A binder for this site on Plasmid stabilization protein has to deal with mixed chemistry. Strands and loops place hydrophobic side chains beside hydroxyls, amides and exposed backbone, and covering the greasy groups risks cutting the polar ones off from water. Every structure and binding outcome described here is a computational prediction, and none comes from an experiment.

The target sequence: MTDQPWAVRLSPQAAKMLTELPEHAKETVRDVLDIAVRSPWGWPQWNTGDPEGEDVRAASVGQLSVIYVINRFTRNLSVLDVIWIG

The starting design, a 64-residue minibinder: SHDRRIDLYIQVQLNFARSAKKKGESAKAIRSFAAIVVRAMKKAGVSDEKIRGFTAEVEKIISQ

Predicted complex (target, then binder):
Amino acid sequence: MTDQPWAVRLSPQAAKMLTELPEHAKETVRDVLDIAVRSPWGWPQWNTGDPEGEDVRAASVGQLSVIYVINRFTRNLSVLDVIWIG
Amino acid sequence: SHDRRIDLYIQVQLNFARSAKKKGESAKAIRSFAAIVVRAMKKAGVSDEKIRGFTAEVEKIISQ
């Protein structure tokens, strides 16, 4: 039966960062977001001290972090930032 | 800027450490997480000053 997937939207700065990443870091971003679209709340909350922040998630793998916001109305994950430290 | 990117990355990791402490994870588990982060920062060429700052903040979180 149909499974309604979540769509990913990239902020302009996240999209720019993605173009600058080495190939293996791009693959990591793809893997992180593949997990996120299948389980949007599966990655930890970015800041548990923010009572309005349950829908803001952060994934971190090695030198890469991705911060995204879950929009329940549009069924989108909005990637605010892709952080690659080198 | 490169420094601001590193600072944001560190902020993400510290928030994870805070979440782990709040959930009741052990000091050993939090330090193990921190060691993985330190290895990633060293691989990326992050300054010793920033790494020591990160480690100090993790120890503050553990002791709270």
């Amino acid at each position: 039966m149909t499974d309604q997937p979540w769509a990913v939207r990239l902020s302009p700065q996240a999209a720019k960062m993605l173009t600058e990443l080495p190939e293996h870091a791009k693959e990591t971003v793809r893997d992180v977001l593949d997990i996120a679209v299948r389980s949007p709340w599966g990655w930890p909350q970015w800041n548990t001290g923010d009572p309005e922040g349950e829908d803001v998630r952060a994934a971190s793998v090695g030198q890469l972090s991705v911060i995204y916001v879950i929009n329940r109305f549009t069924r989108n994950l909005s990637v605010l930032d892709v952080i690659w430290i080198g | 800027s490169h420094d601001r990117r590193i600072d944001l990355y560190i902020q993400v990791q510290l928030n994870f450490a805070r979440s782990a402490k709040k959930k009741g994870e052990s000091a050993k588990a939090i330090r193990s997480f921190a060691a993985i982060v330190v290895r990633a920062m060293k691989k990326a060429g992050v300054s010793d000053e920033k790494i020591r700052g990160f480690t100090a903040e993790v120890e503050k979180i553990i002791s709270q």

Each trial compares a variant with the baseline, the best design so far. All edits are to the binder.

## Trial 1: A44N

A44, on the binder's second helix, rests against the target's Q63, I85 and G86. What happens when it becomes asparagine?

Computed binding goes down sharply, and the variant cannot be placed reliably on the target. Alanine's methyl group may occupy a space too tight for a larger side chain.

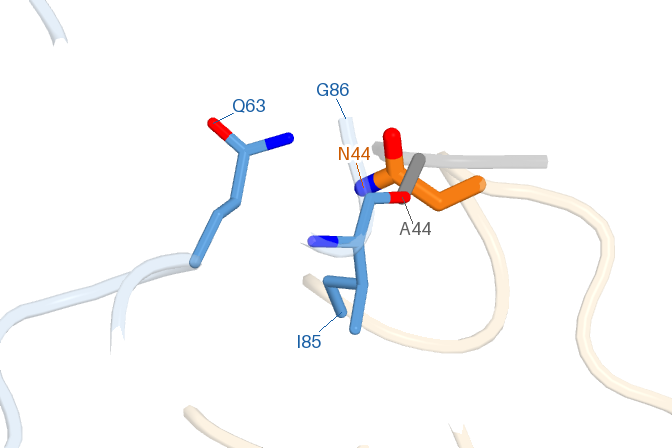
A44N, with the old side chain in gray, the new one in orange, and target residues Q63, I85 and G86 in blue. The close-ups each come from a single predicted structure, whose polar contacts are dashed; the text counts only contacts that most of the models share.

## Trial 2: Y9V

On the first helix, Y9 hydrogen-bonds to the backbone of target G62 and lies against Q63 and I85. How does valine fare in its place?

The predicted effect is strongly negative, with no dependable bound structure. Valine lacks both the ring and the hydroxyl, so it probably gives up packing and a polar anchor together.

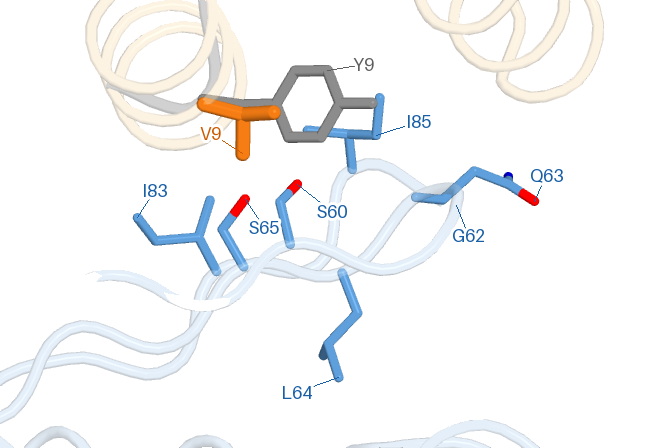
Y9V laid onto the baseline's pose, with target residues including G62, Q63 and I85.

## Trial 3: A44Q

Glutamine carries its amide on a longer, more flexible arm than asparagine. What does it do in place of A44, next to the target's Q63, I85 and G86?

Predicted binding is greatly reduced, and the binder's position is uncertain. Flexibility apparently does not make up for the added volume.

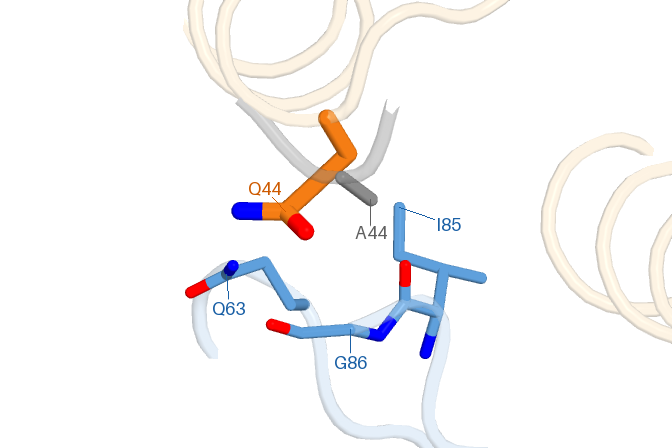
A44Q beside target residues Q63, I85 and G86.

## Trial 4: I6F

Binder I6 makes a hydrophobic contact with target I85. How does an aromatic ring compare?

Computed binding goes down. F6 still meets I85, while on the second helix K43 loses its contact with target Q63, and A44 with G86. The bulkier ring may shift how the binder sits, though these contacts do not establish the cause.

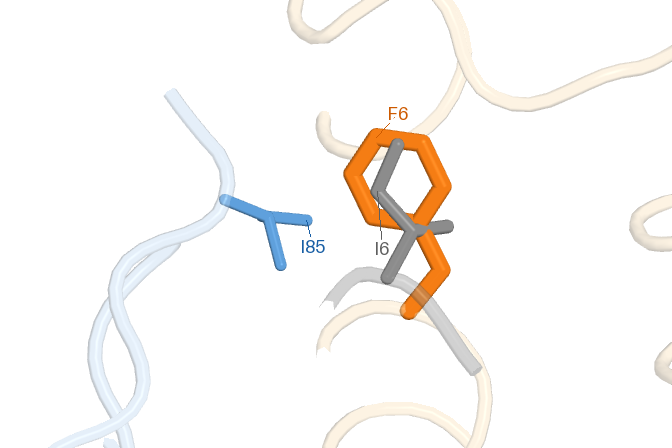
I6F beside target residue I85.

## Trial 5: Y9E

This edit puts glutamate where Y9 reaches the target's G62 backbone, Q63 and I85. What does a charged side chain do here?

It lowers predicted binding by a wide margin and leaves no trustworthy model of the complex. A carboxylate cannot donate a hydrogen bond as tyrosine's hydroxyl can, and it is probably a poor neighbor for the hydrophobic I85.

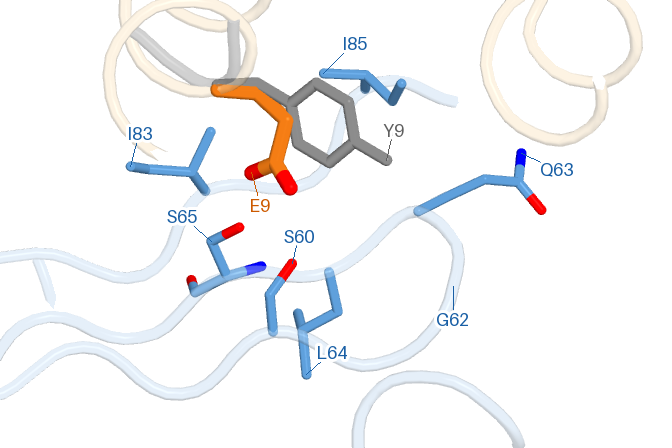
Y9E superimposed on the baseline's pose, near target residues including G62, Q63 and I85.

## Trial 6: Y9L

Leucine is uncharged and longer than valine. Can it take over from Y9 against the target's G62, Q63 and I85?

Computed binding again falls steeply, with no clear docking arrangement. Taken with valine and glutamate, this suggests that the position needs tyrosine's flat ring, its hydroxyl, or both. These edits do not separate the two.

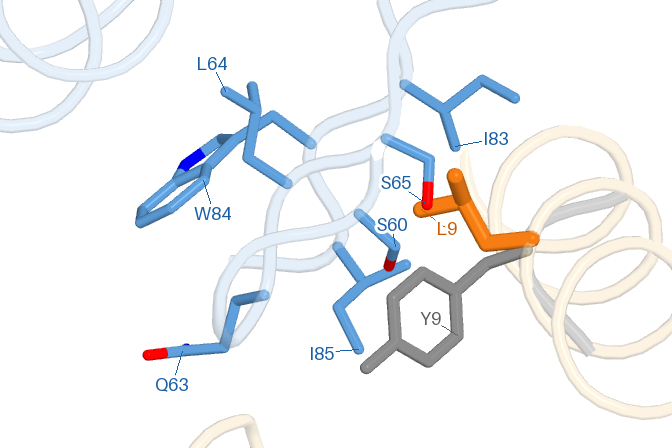
Y9L laid onto the baseline's pose, with target residues including Q63, I83 and I85.

## Trial 7: L8N

Binder L8 leans on I83, in a target strand. What follows from swapping it for asparagine, similar in shape but polar?

The predicted effect is negative. N8 only grazes the target's W46 and I83, so the likely cost is lost hydrophobic packing. An amide has little to offer an isoleucine side chain.

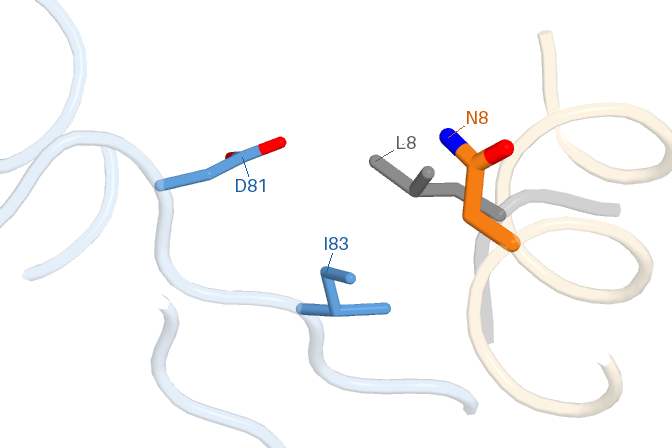
L8N with target residues D81 and I83.

## Trial 8: L8W

Tryptophan offers much more nonpolar surface than L8 presents to target I83. How does the design respond?

Predicted binding is reduced, even though W8 touches both I83 and W46 on the target. The contacts alone do not explain this. Perhaps the rigid indole fits less comfortably than leucine, and touching more of the target is no guarantee of fitting it better.

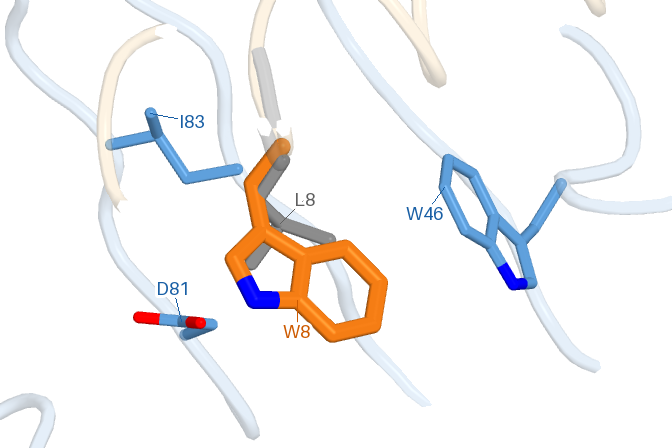
L8W with target residues W46, D81 and I83.

## Trial 9: A44Y

Here tyrosine replaces the A44 methyl that meets the target's Q63, I85 and G86. Does a ring behave differently from the amides?

The predicted effect is again strongly negative, and no convincing bound arrangement emerges. Crowding is the simplest reading, since tyrosine is larger than either amide.

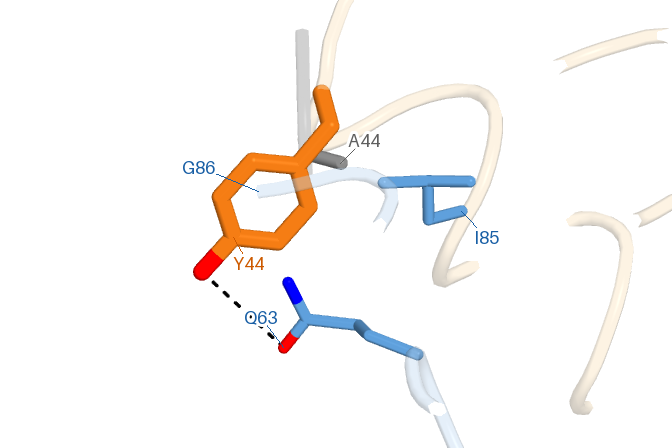
A44Y beside target residues Q63, I85 and G86.

## Trial 10: Q13N

Binder Q13 hydrogen-bonds to the target's strand residues S60 and S65. What happens if the amide stays but its arm is one carbon shorter?

Computed binding goes down. N13 keeps the bond to S60 and loses the one to S65. Glutamine's extra reach probably lets its amide meet this surface with better geometry.

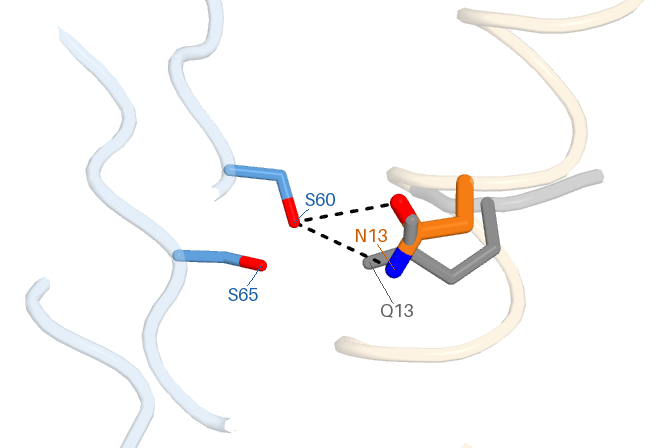
Q13N with target residues S60 and S65.

## Trial 11: V12Y

V12 sits on the binder's first helix, against the target's W46 and S65. What does tyrosine make of this spot?

Predicted binding drops a long way, and the model gives no reliable placement. Valine lies in the midst of the helix's contact face, where a long aromatic side chain would plausibly hold the two proteins apart.

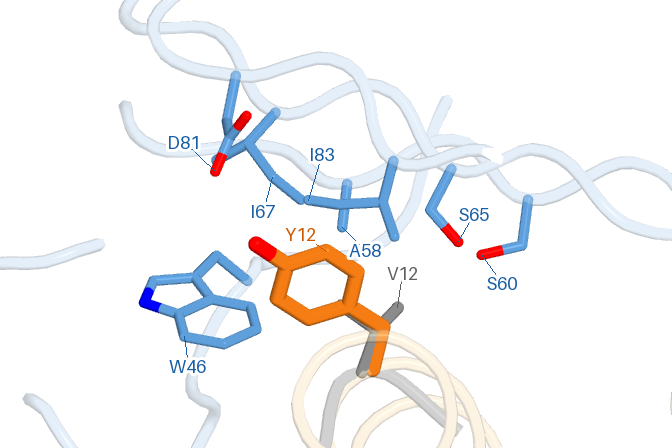
V12Y among target residues including W46, A58, S65 and I67.

## Trial 12: A44L

Leucine is purely hydrocarbon, like the A44 side chain that touches target Q63, I85 and G86. How does it perform there?

Computed binding goes far down, leaving the complex poorly defined. Amide, aromatic and aliphatic replacements all share this outcome, which points to size as the likely constraint. The starting design remains the baseline.

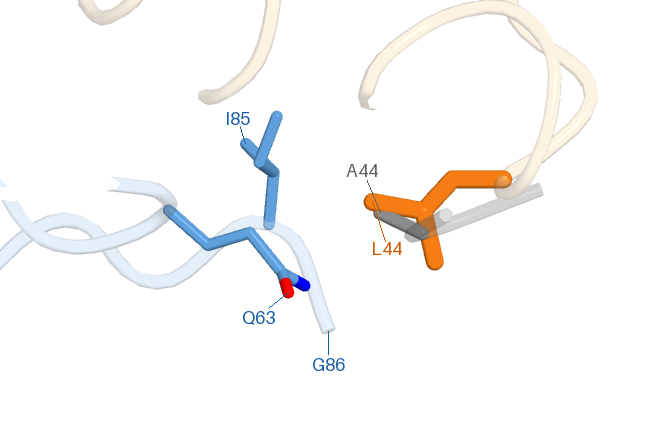
A44L beside target residues Q63, I85 and G86.

## Trial 13: K43D

K43, on the binder's second helix, lies against target Q63. Aspartate shortens the side chain and reverses its charge, so what is the result?

Predicted binding is improved, and K43D joins the baseline. D43 hardly reaches Q63, but the backbone of binder A40 now hydrogen-bonds to that residue. Removing the long lysine may let Q63 settle against the helix, although the change in charge could also matter.

Binder A44 also loses its contact with target G86. Both this contact and the packing at position 43 disappear with I6F too, so their loss is unlikely to explain that trial by itself.

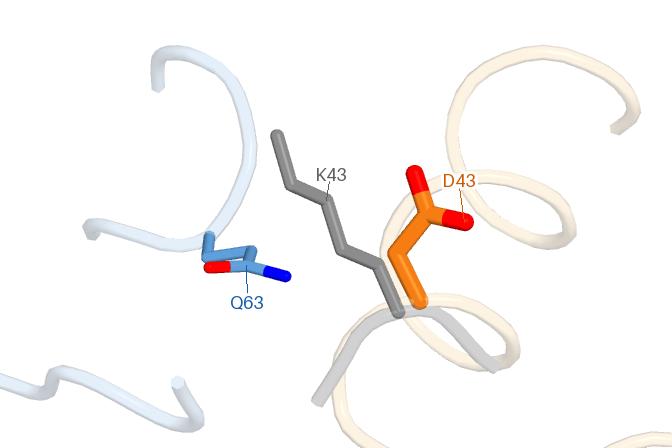
K43D beside target residue Q63.

## Trial 14: R5Q

Binder R5 only brushes the target's I83, W84 and I85. What changes with a shorter, neutral glutamine?

Computed binding goes up, and R5Q is carried forward with K43D. Q5 nestles against M17, in a target helix, and hydrogen-bonds to the backbone of W84. An amide can both donate and accept hydrogen bonds, which may suit this stretch of backbone better than arginine's long, charged arm.

Other contacts shift too. Binder H2 gains a hydrogen bond to the backbone of target I85, and binder N15 moves its packing from W46 to N47. Binder Q13 loses its bond to S65, so that bond appears dispensable in this setting.

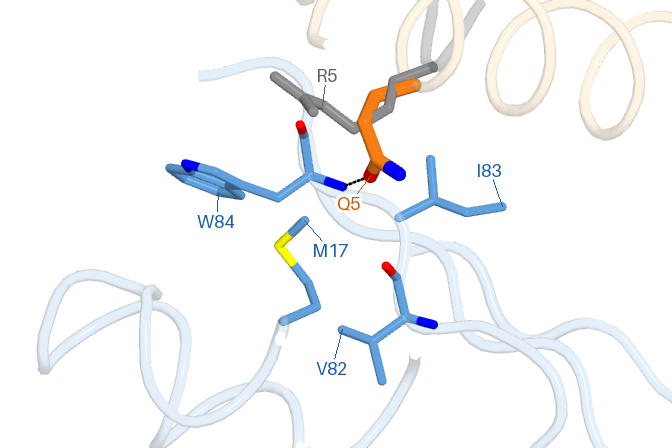
R5Q with target residues M17, V82, I83 and W84.

## Trial 15: A40N

In the baseline, A40 bonds to target Q63 through its own backbone. What is the effect of giving it an asparagine side chain?

The predicted effect is positive, and the baseline takes on A40N. N40 keeps the backbone bond to Q63, while also resting on target G62 and hydrogen-bonding to its backbone. Glycine leaves its main chain unusually accessible, which probably makes it a good partner for a short amide.

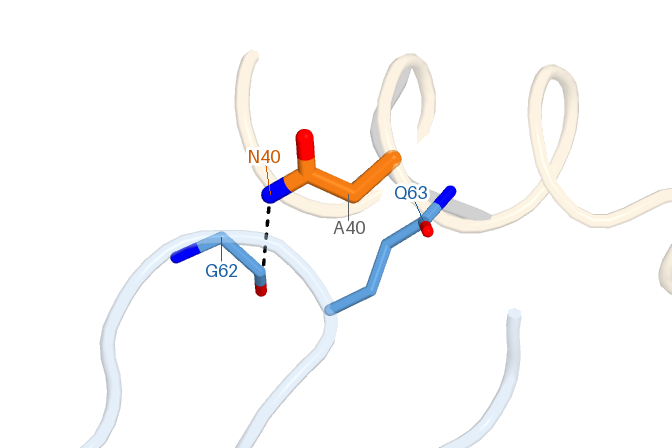
A40N with target residues G62 and Q63.

## Trial 16: F16N

The ring of binder F16 covers the target's P44, A58 and S60. How does asparagine do at this position?

Predicted binding is reduced, so F16 stays. N16 retains only the contact with P44. Binder V12 picks up target A58 and binder N15 regains its packing against W46, but these apparently cannot replace a broad ring lying over proline and alanine.

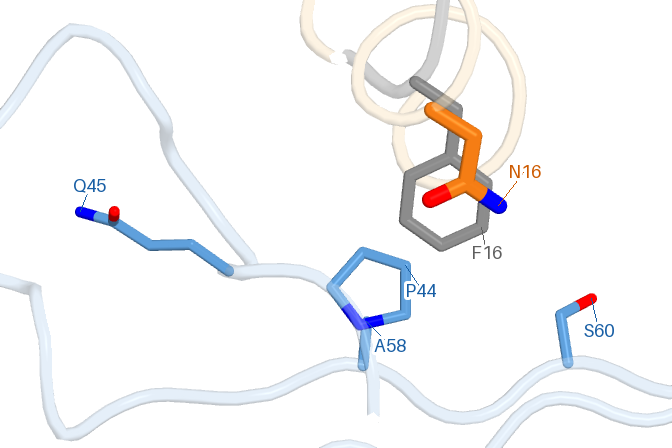
F16N with target residues P44, Q45, A58 and S60.

## What this target wants

The best design of the series carries R5Q/A40N/K43D. Its computed binding is far better than that of the starting design, and its interface is predicted with confidence.

Its sequence: SHDRQIDLYIQVQLNFARSAKKKGESAKAIRSFAAIVVRNMKDAGVSDEKIRGFTAEVEKIISQ

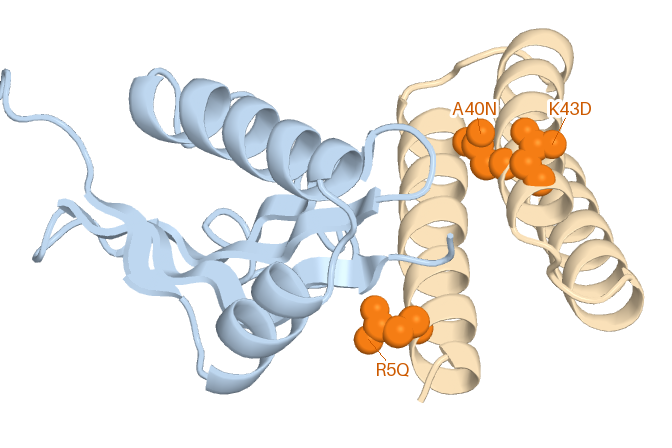
The whole final complex, with the target in pale blue, the binder in pale orange, and side chains that differ from the start as orange spheres.

The predictions favor a first helix that carries most of the interface with closely fitted hydrophobic side chains. They prefer tyrosine at position 9, where it packs against the target's Q63 and I85 and bonds to the G62 backbone, and phenylalanine at 16, over P44, A58 and S60. Modest aliphatic residues suit positions 6, 8 and 12, facing the target's I85, I83 and W46 respectively.

Around these, the predictions favor amides of suitable length: Q5 for the target's W84 backbone, Q13 for S60, and N40 for the G62 backbone. Binder H2 and N15 also bond to target backbone, and Q11 and S19 touch the target's W46 and T48, though no trial tests these positions. On the second helix, aspartate is preferred to lysine at 43, and alanine at 44 to every larger residue tried.

The edits to avoid most, judging by predicted binding, are those that enlarge A44, put a bulky ring at V12 or remove the tyrosine at 9. Smaller predicted losses come from aromatic rings at 6 or 8, from asparagine in place of L8 or F16, and from shortening Q13.